A phenylalanine on one of the target's helices stands out at this site, where the starting binder meets it with phenylalanines of its own. The target is the microcin J25-processing protein McjB C-terminal domain-containing protein from Entotheonella, possibly just one domain of it, and the binder is a 71-residue minibinder. All structures and binding outcomes here come from computation rather than measurement.

Target sequence: MMSKRQQLLHFWQHPWADQWLFVQAYFGLGLAWVVIHTLPFRWIAARLGECMGHSPDTISPEQARVARRVSWAVRRASGLTPWPSVCLPQAITAKALLRRHRITSTLYLGAAFNESKALMAHVWLRCGPLYVTGGPGHQRYGVVASFAEKE

Starting binder: MSDEEDERLIRRYARRIEDFFGLSPEEAARIVEALRRVMGEENFRRFVRENANPPAADNPTAFFGPGIFAQ

The predicted pose of the binder on its target:
Amino acid sequence: MMSKRQQLLHFWQHPWADQWLFVQAYFGLGLAWVVIHTLPFRWIAARLGECMGHSPDTISPEQARVARRVSWAVRRASGLTPWPSVCLPQAITAKALLRRHRITSTLYLGAAFNESKALMAHVWLRCGPLYVTGGPGHQRYGVVASFAEKE
Amino acid sequence: MSDEEDERLIRRYARRIEDFFGLSPEEAARIVEALRRVMGEENFRRFVRENANPPAADNPTAFFGPGIFAQ
């Protein structure tokens, strides 16, 4: 129904908090992209939390509302960035935003072996029962690592 | 003998995981075990042999092979 131009016009009608969250996600994706390409990955991994950690399976209704807004902001921003905002930058950005709201999450690194015997990987982020980023199709990947904040 | 060489390469691969993620040997071993589970023993050993001499890089592509995170 709505064109992309109509969608942009409706952005200005969103509450200030959502507009600010979108801006944070947009530039957060850019920062994540730069960090991934310029720093040793161990520095990034150290800030993701404890290896093989597990954040709670349930969250409060308030936390769920924040997580859904973060998911929306990162997903919408990733479609508008001029740089590639793939699964890893998305998960890193979303996790950082949730942490700023004092909400723990688990970043999963999964792997799968395709028919051509090439190793494929995917990254997704879970907050309670919600898949904040990378949710669609994640079941095709076996979990090889996870990173979660200590509660 | 062939199994002994494979085990040496697997230990070297585990050390690369330690360095790449900044993990303890125990944590890296758990990741290696998970990769073996995902790929199966035969495919995992082939993968390790094919990736015995990786390019010097500290990005995910160098670690998991081409195409990963490229999307």

That target residue is Phe41, and the binder's Phe20 and Phe21 rest on it. The binder's second helix runs along target strand residues, including Val144 and Ala145, and its tail lies by the target's Ala121. Each design changes the binder and is compared with the reference, the best design so far, which is initially the starting binder.

Is binding to the target predicted to be enhanced by p.Ala70Arg? No, it is essentially unaltered. Ala70, in the binder's tail, has no steady contact, while arginine reaches the target's Met120. Elsewhere, the binder's Glu27 slips off the target's Cys51. A longer side chain alone seems to add little here, and the change is set aside.

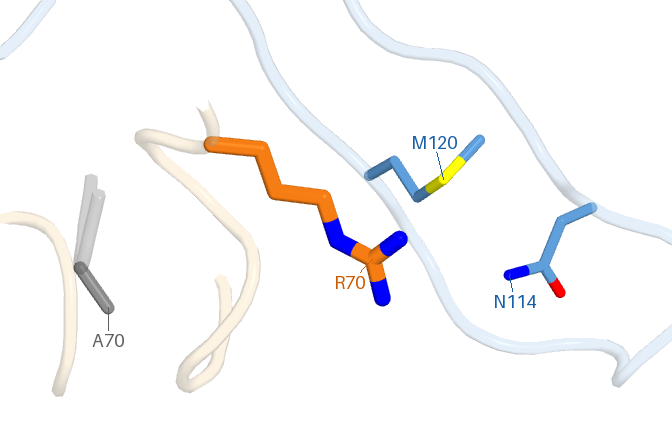
The p.Ala70Arg change near the target's Asn114 and Met120, with the old side chain gray, the new one orange and target residues blue. These views use one predicted model apiece and draw its polar contacts as dashes; the discussion ignores those that don't recur across predictions.

Should p.Ile68Thr + p.Ala70Arg be considered a predicted downgrade from the reference? No, it is an upgrade, and becomes the reference. In the tail, Ile68 merely rests on the target's Ala121; Thr68 forms a backbone hydrogen bond with it and also touches Leu119 and Met120. Arg70 now bonds to the backbones of the target's Ala121 and Pro136 and lies against His122 and Tyr141, despite the like charge of Arg140 nearby. Since arginine alone makes little difference, threonine, a good strand former, probably helps the tail pair with the target's strand.

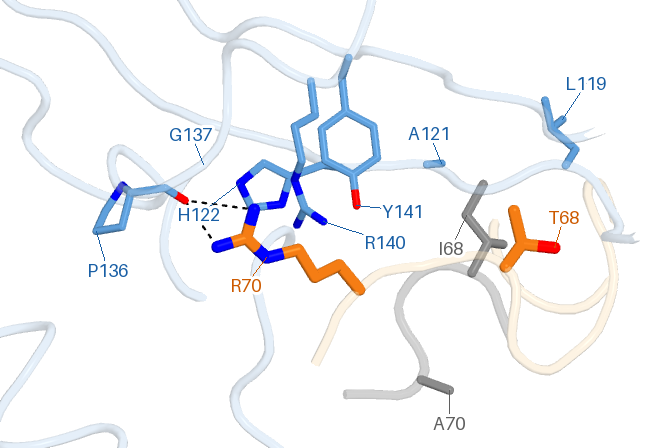
The p.Ile68Thr + p.Ala70Arg changes among the target's Leu119, Ala121, His122, Pro136, Arg140 and Tyr141.

Is p.Ile31Trp + p.Met39Arg expected to be a stronger binder? No, a far weaker one, with no reliably modelled placement. In the reference's second helix, Ile31 sits on the target's Ala145, and Met39 on Phe113 and Leu119. Tryptophan may be too bulky, or arginine's charge may be unwelcome on a nonpolar patch; either could be responsible.

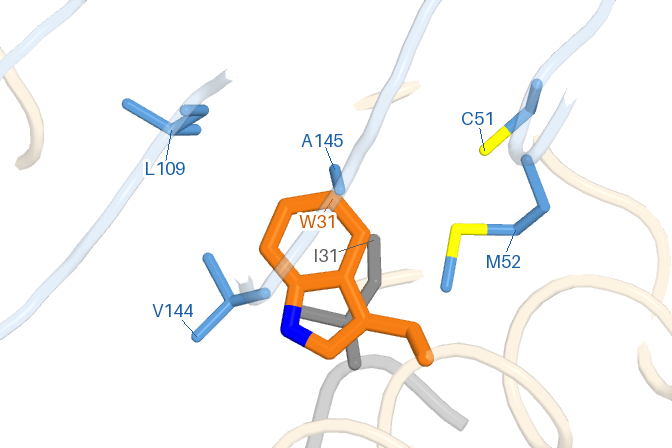
The p.Ile31Trp change near the target's Met52, Leu109, Val144 and Ala145.

Does p.Leu23Met + p.Pro60Asp enhance predicted binding? No, it is greatly diminished, and the complex cannot be modelled with confidence. The reference's Leu23, in a loop, touches the target's Cys51, while Pro60, in the fourth helix, nestles against Ile36, Phe41 and Leu88. A carboxylate among those greasy side chains is the likelier problem, though methionine is not cleared.

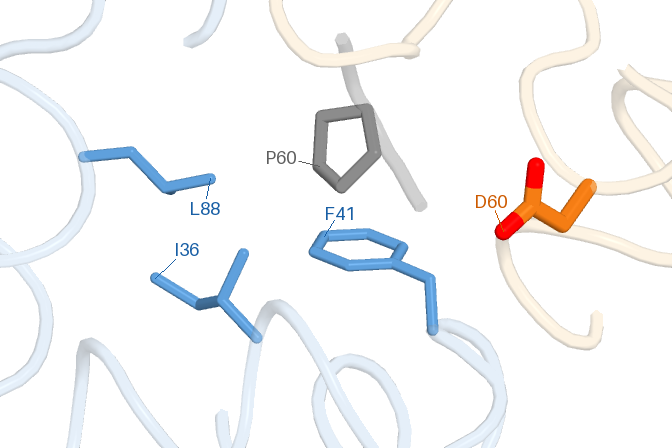
The p.Pro60Asp change, laid onto the earlier pose, beside the target's Ile36, Phe41 and Leu88.

We would like to know whether p.Ile31Phe + p.Phe69Tyr is a predicted downgrade. Yes, a large one. Phe31 keeps the target's Ala145 and adds Leu109 and Val144. In the tail, however, Tyr69 leaves the Leu109, Ala121 and Val123 patch that Phe69 occupies and only grazes Val86. The binder's Phe21 also loses the target's Phe147. The hydroxyl may be hard to bury, or the larger residue at 31 may shift the binder.

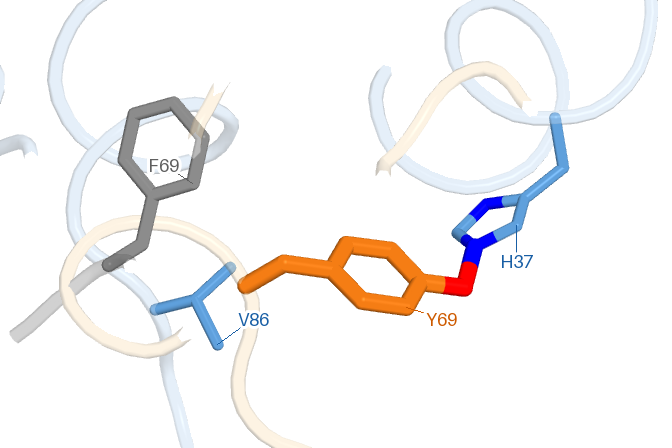
The p.Phe69Tyr change with the target's His37 and Val86.

Is p.Phe20Tyr + p.Val38Leu a stronger binder in the prediction? No, it is much weaker, and no dependable binding arrangement emerges. In the reference, first-helix Phe20 lies on the target's Phe41 and makes a backbone hydrogen bond with Arg42, while second-helix Val38 fits against Ala111 and Gly142. Such small target residues let a helix approach closely, so leucine may not fit, but tyrosine's hydroxyl could also be at fault.

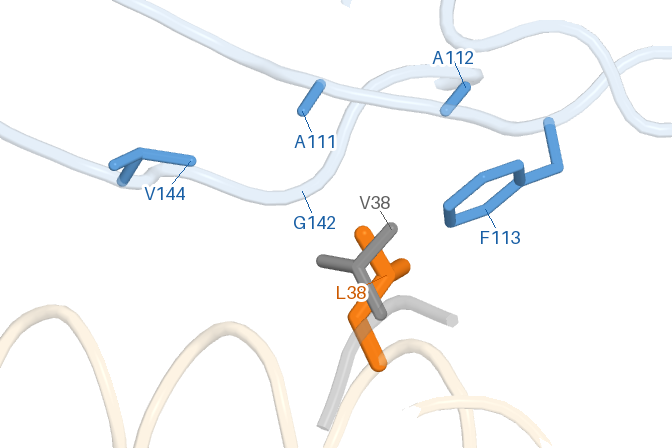
The p.Val38Leu change near the target's Ala111, Ala112, Phe113, Gly142 and Val144.

Is computed binding enhanced by p.Glu27Lys? No, it is essentially unaltered. Glu27, in the second helix, only brushes the target's Cys51. Lysine forms a salt bridge with the target's Glu50 and a hydrogen bond to the Cys51 backbone, while the binder's Pro60 loses the target's Ile36. The charges now match, but a salt bridge at the interface edge may barely repay the water it displaces. The reference stays.

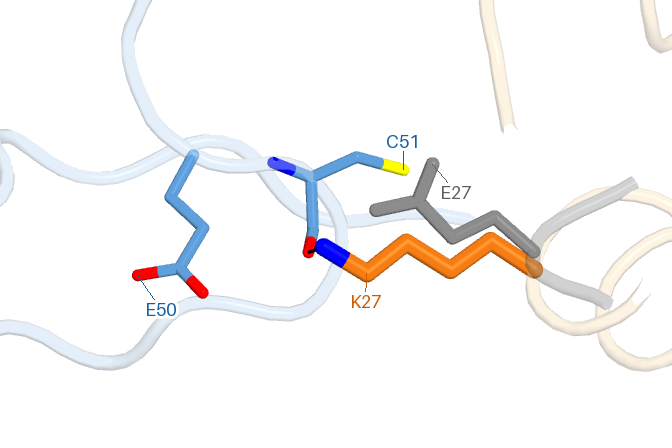
The p.Glu27Lys change beside the target's Glu50 and Cys51.

Should p.Glu27Lys + p.Phe47Tyr count as a downgrade in predicted binding? No, it is an upgrade, and both changes are carried forward. Lys27 makes the same bonds to the target's Glu50 and Cys51, and third-helix Tyr47 rests on Leu119 just as phenylalanine does. The binder's Asp58 even gives up its salt bridge to the target's Arg42. Comparison with lysine alone points to tyrosine, at least in this pairing, though the contacts do not show why.

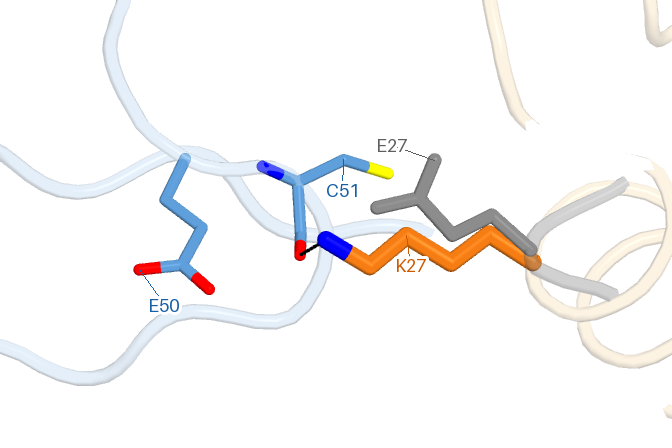
The p.Glu27Lys change, here in the paired design, with the target's Glu50 and Cys51.

Is p.Leu23Ser + p.Arg70His predicted to be a stronger binder? No, a weaker one. Serine hardly reaches the target's Cys51, which leucine covers. His70 just skims the target's Tyr141, losing arginine's contact with His122 and its hydrogen bonds to Ala121 and Pro136. Both replacements are smaller, and lost reach may outweigh the new packing of the binder's Lys27 against the target's Cys51 and Met52.

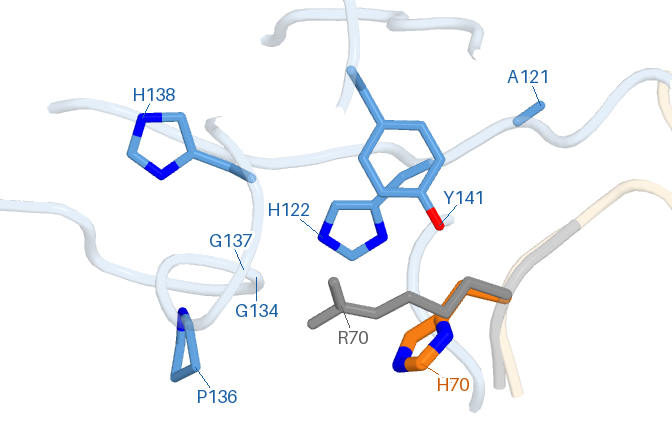
The p.Arg70His change near the target's Ala121, His122, Pro136 and Tyr141.

Is modelled binding enhanced by p.Pro60Phe + p.Thr68Trp? No, it is diminished. Phe60 keeps proline's contacts with the target's Phe41 and Leu88 and adds Leu109. Trp68 touches only Ala121, without threonine's backbone bond, and the binder's Phe69 comes away from the target's Leu109, Ala121 and Val123. Either large ring could be dislodging the tail.

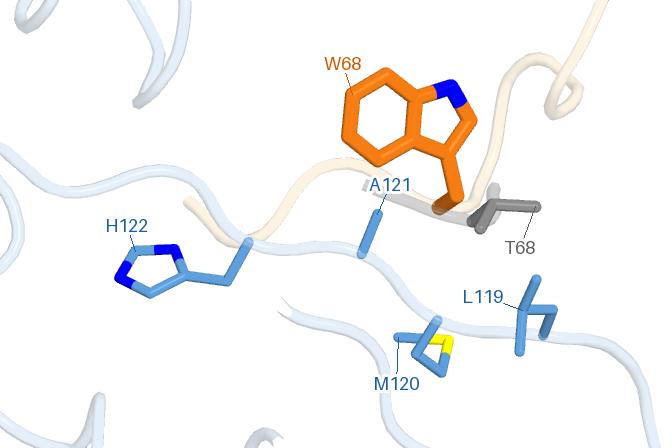
The p.Thr68Trp change alongside the target's Leu119, Met120, Ala121 and His122.

We next ask whether p.Leu23Glu + p.Asn59Val is expected to be a downgrade. Yes, a severe one. Glu23 still touches the target's Cys51, but brings negative charge to a loop that already carries Glu50. In the binder's loop before the fourth helix, Val59 loses asparagine's contact with the target's Ile36. Its neighbors let go too: Asp58 loses its backbone bond to the target's Phe41, and Pro60 leaves Phe41 and Leu88. Asparagine often caps a helix, so its removal may unsettle this segment, though glutamate may share the blame.

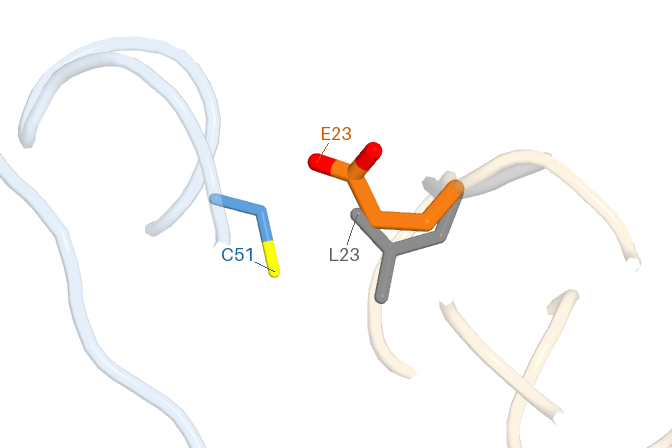
The p.Leu23Glu change next to the target's Cys51.

Does p.Ile31Met + p.Leu35Phe make a stronger predicted binder? No, it binds about as well in the model. Along the second helix, Met31 adds the target's Val144 to Ala145, and Phe35 extends from Val144 to Ala111 and Leu119. This face appears to tolerate some nonpolar reshaping, perhaps because methionine is flexible, but the wider contact brings no clear gain. Neither change is kept.

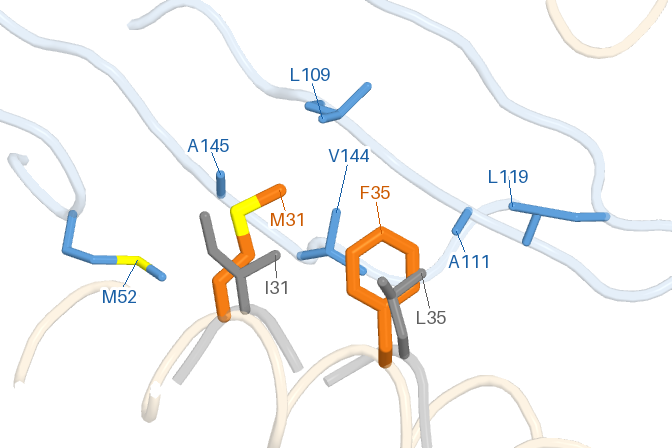
The p.Ile31Met + p.Leu35Phe changes over the target's Ala111, Leu119, Val144 and Ala145.

Is binding predicted to be enhanced by p.Pro54Leu? Yes, it is enhanced, and this design becomes the reference. Neither proline nor leucine at this loop position touches the target steadily, although the binder's Asp58 regains contact with the target's Pro40. Removing proline's backbone constraint may let the loop settle better, but no direct contact accounts for the gain.

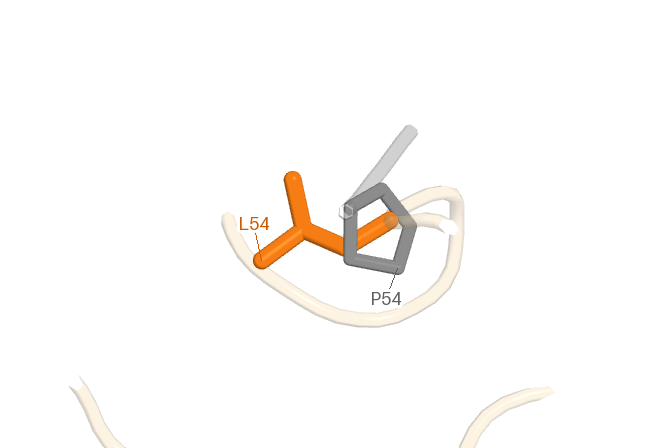
The p.Pro54Leu change, with no target residue close enough to be drawn.

Would p.Leu23Phe + p.Pro60Phe be a downgrade in computed binding? Yes, a large one. Phe23 adds the target's Phe147 to Cys51, and Phe60 spreads from Phe41 to Leu88, Leu109 and Val123. Yet the binder's Lys27 loses its bonds to the target's Glu50 and Cys51, and Arg70 loses its backbone bond to Ala121. The added bulk seems to buy nonpolar contact at the expense of polar anchors, though neither ring is tested alone.

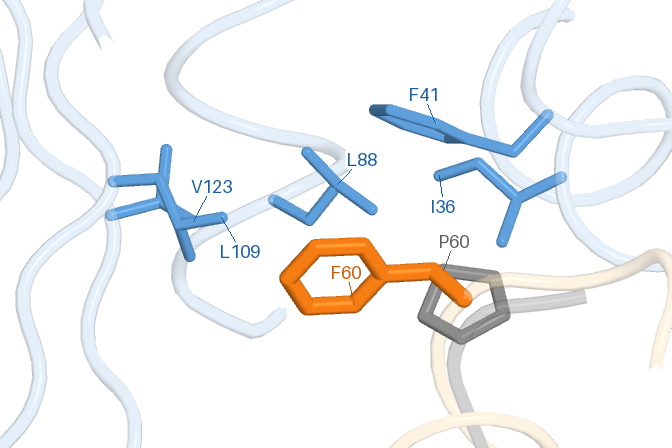
The p.Pro60Phe change among the target's Ile36, Phe41, Leu88, Leu109 and Val123.

Is p.Thr68Phe + p.Arg70Leu modelled as a stronger binder? No, it is weaker. Phe68 touches the target's Leu109 and Ala121 but gives up Leu119, Met120 and the backbone bond. Leu70 has only a glancing contact with Ala121, and all of arginine's hydrogen bonds are gone. Escaping the positive charge of the target's Arg140 apparently does not compensate for unpairing the tail.

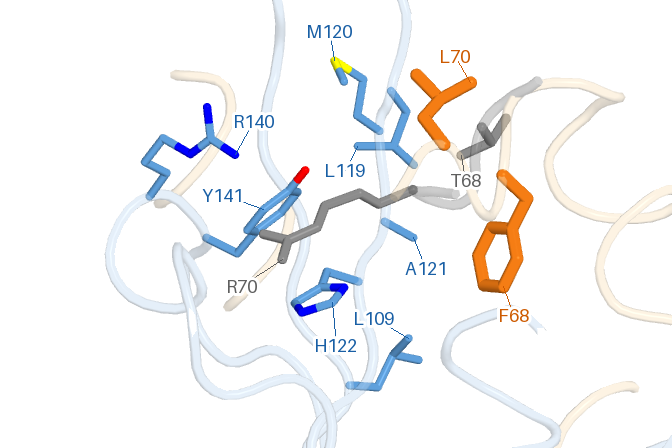
The p.Thr68Phe + p.Arg70Leu changes near the target's Leu109, Leu119, Ala121, His122 and Tyr141.

Does p.Phe21Arg + p.Lys27Phe enhance expected binding? No, it is sharply diminished, and the binder's position becomes uncertain. In the reference, first-helix Phe21 sits among the target's Phe41, Leu109 and Phe147, a poor setting for arginine's charge. Phenylalanine at 27 cannot reproduce lysine's bonds to Glu50 and Cys51. Since gaining those bonds alone matters little earlier, the change at 21 is the stronger suspect.

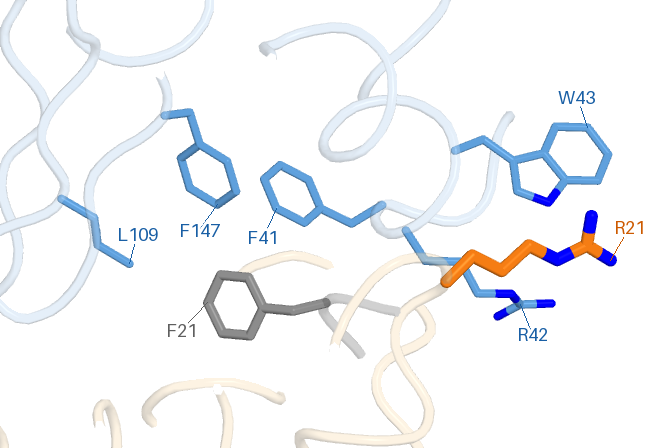
The p.Phe21Arg change, laid onto the earlier pose, near the target's Phe41, Leu109 and Phe147.

The best design overall carries p.Glu27Lys + p.Phe47Tyr + p.Pro54Leu + p.Ile68Thr + p.Ala70Arg. It is predicted to bind far better than the starting binder, with a confidently modelled interface.

Final binder: MSDEEDERLIRRYARRIEDFFGLSPEKAARIVEALRRVMGEENFRRYVRENANLPAADNPTAFFGPGTFRQ

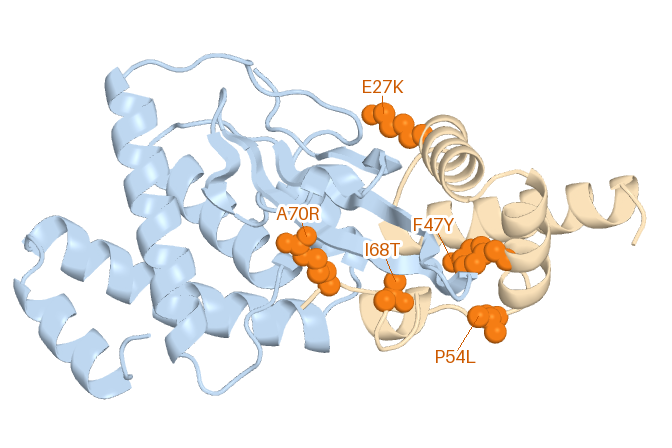
The whole final complex, with the target pale blue, the binder pale orange and side chains that differ from the start as orange spheres.

For this target, the predictions favor a close-fitting nonpolar core with hydrogen bonds at its edges. The binder's Phe20, Phe21 and compact Pro60 gather around the target's Phe41, and Leu23 covers Cys51. Hydrophobic residues at binder positions 31, 35, 38 and 39 line the target's strands, with some freedom at 31 and 35. In the tail, threonine at 68 and arginine at 70 pair with the backbone of the target's Ala121, while Phe69 between them covers Leu109 and Val123. Lysine at 27, facing the target's Glu50, is favored together with tyrosine at 47, and leucine at 54 seems to help indirectly.

The predictions disfavor designs that put charge into nonpolar contacts at binder positions 21, 39 or 60, place large rings at 31, 60 or 68, or replace Leu23, Asn59 or Arg70. Those warnings come from paired changes, so individual blame is uncertain. Overall, they favor side chains that preserve the backbone pairing and close fit over ones that simply touch more of the target.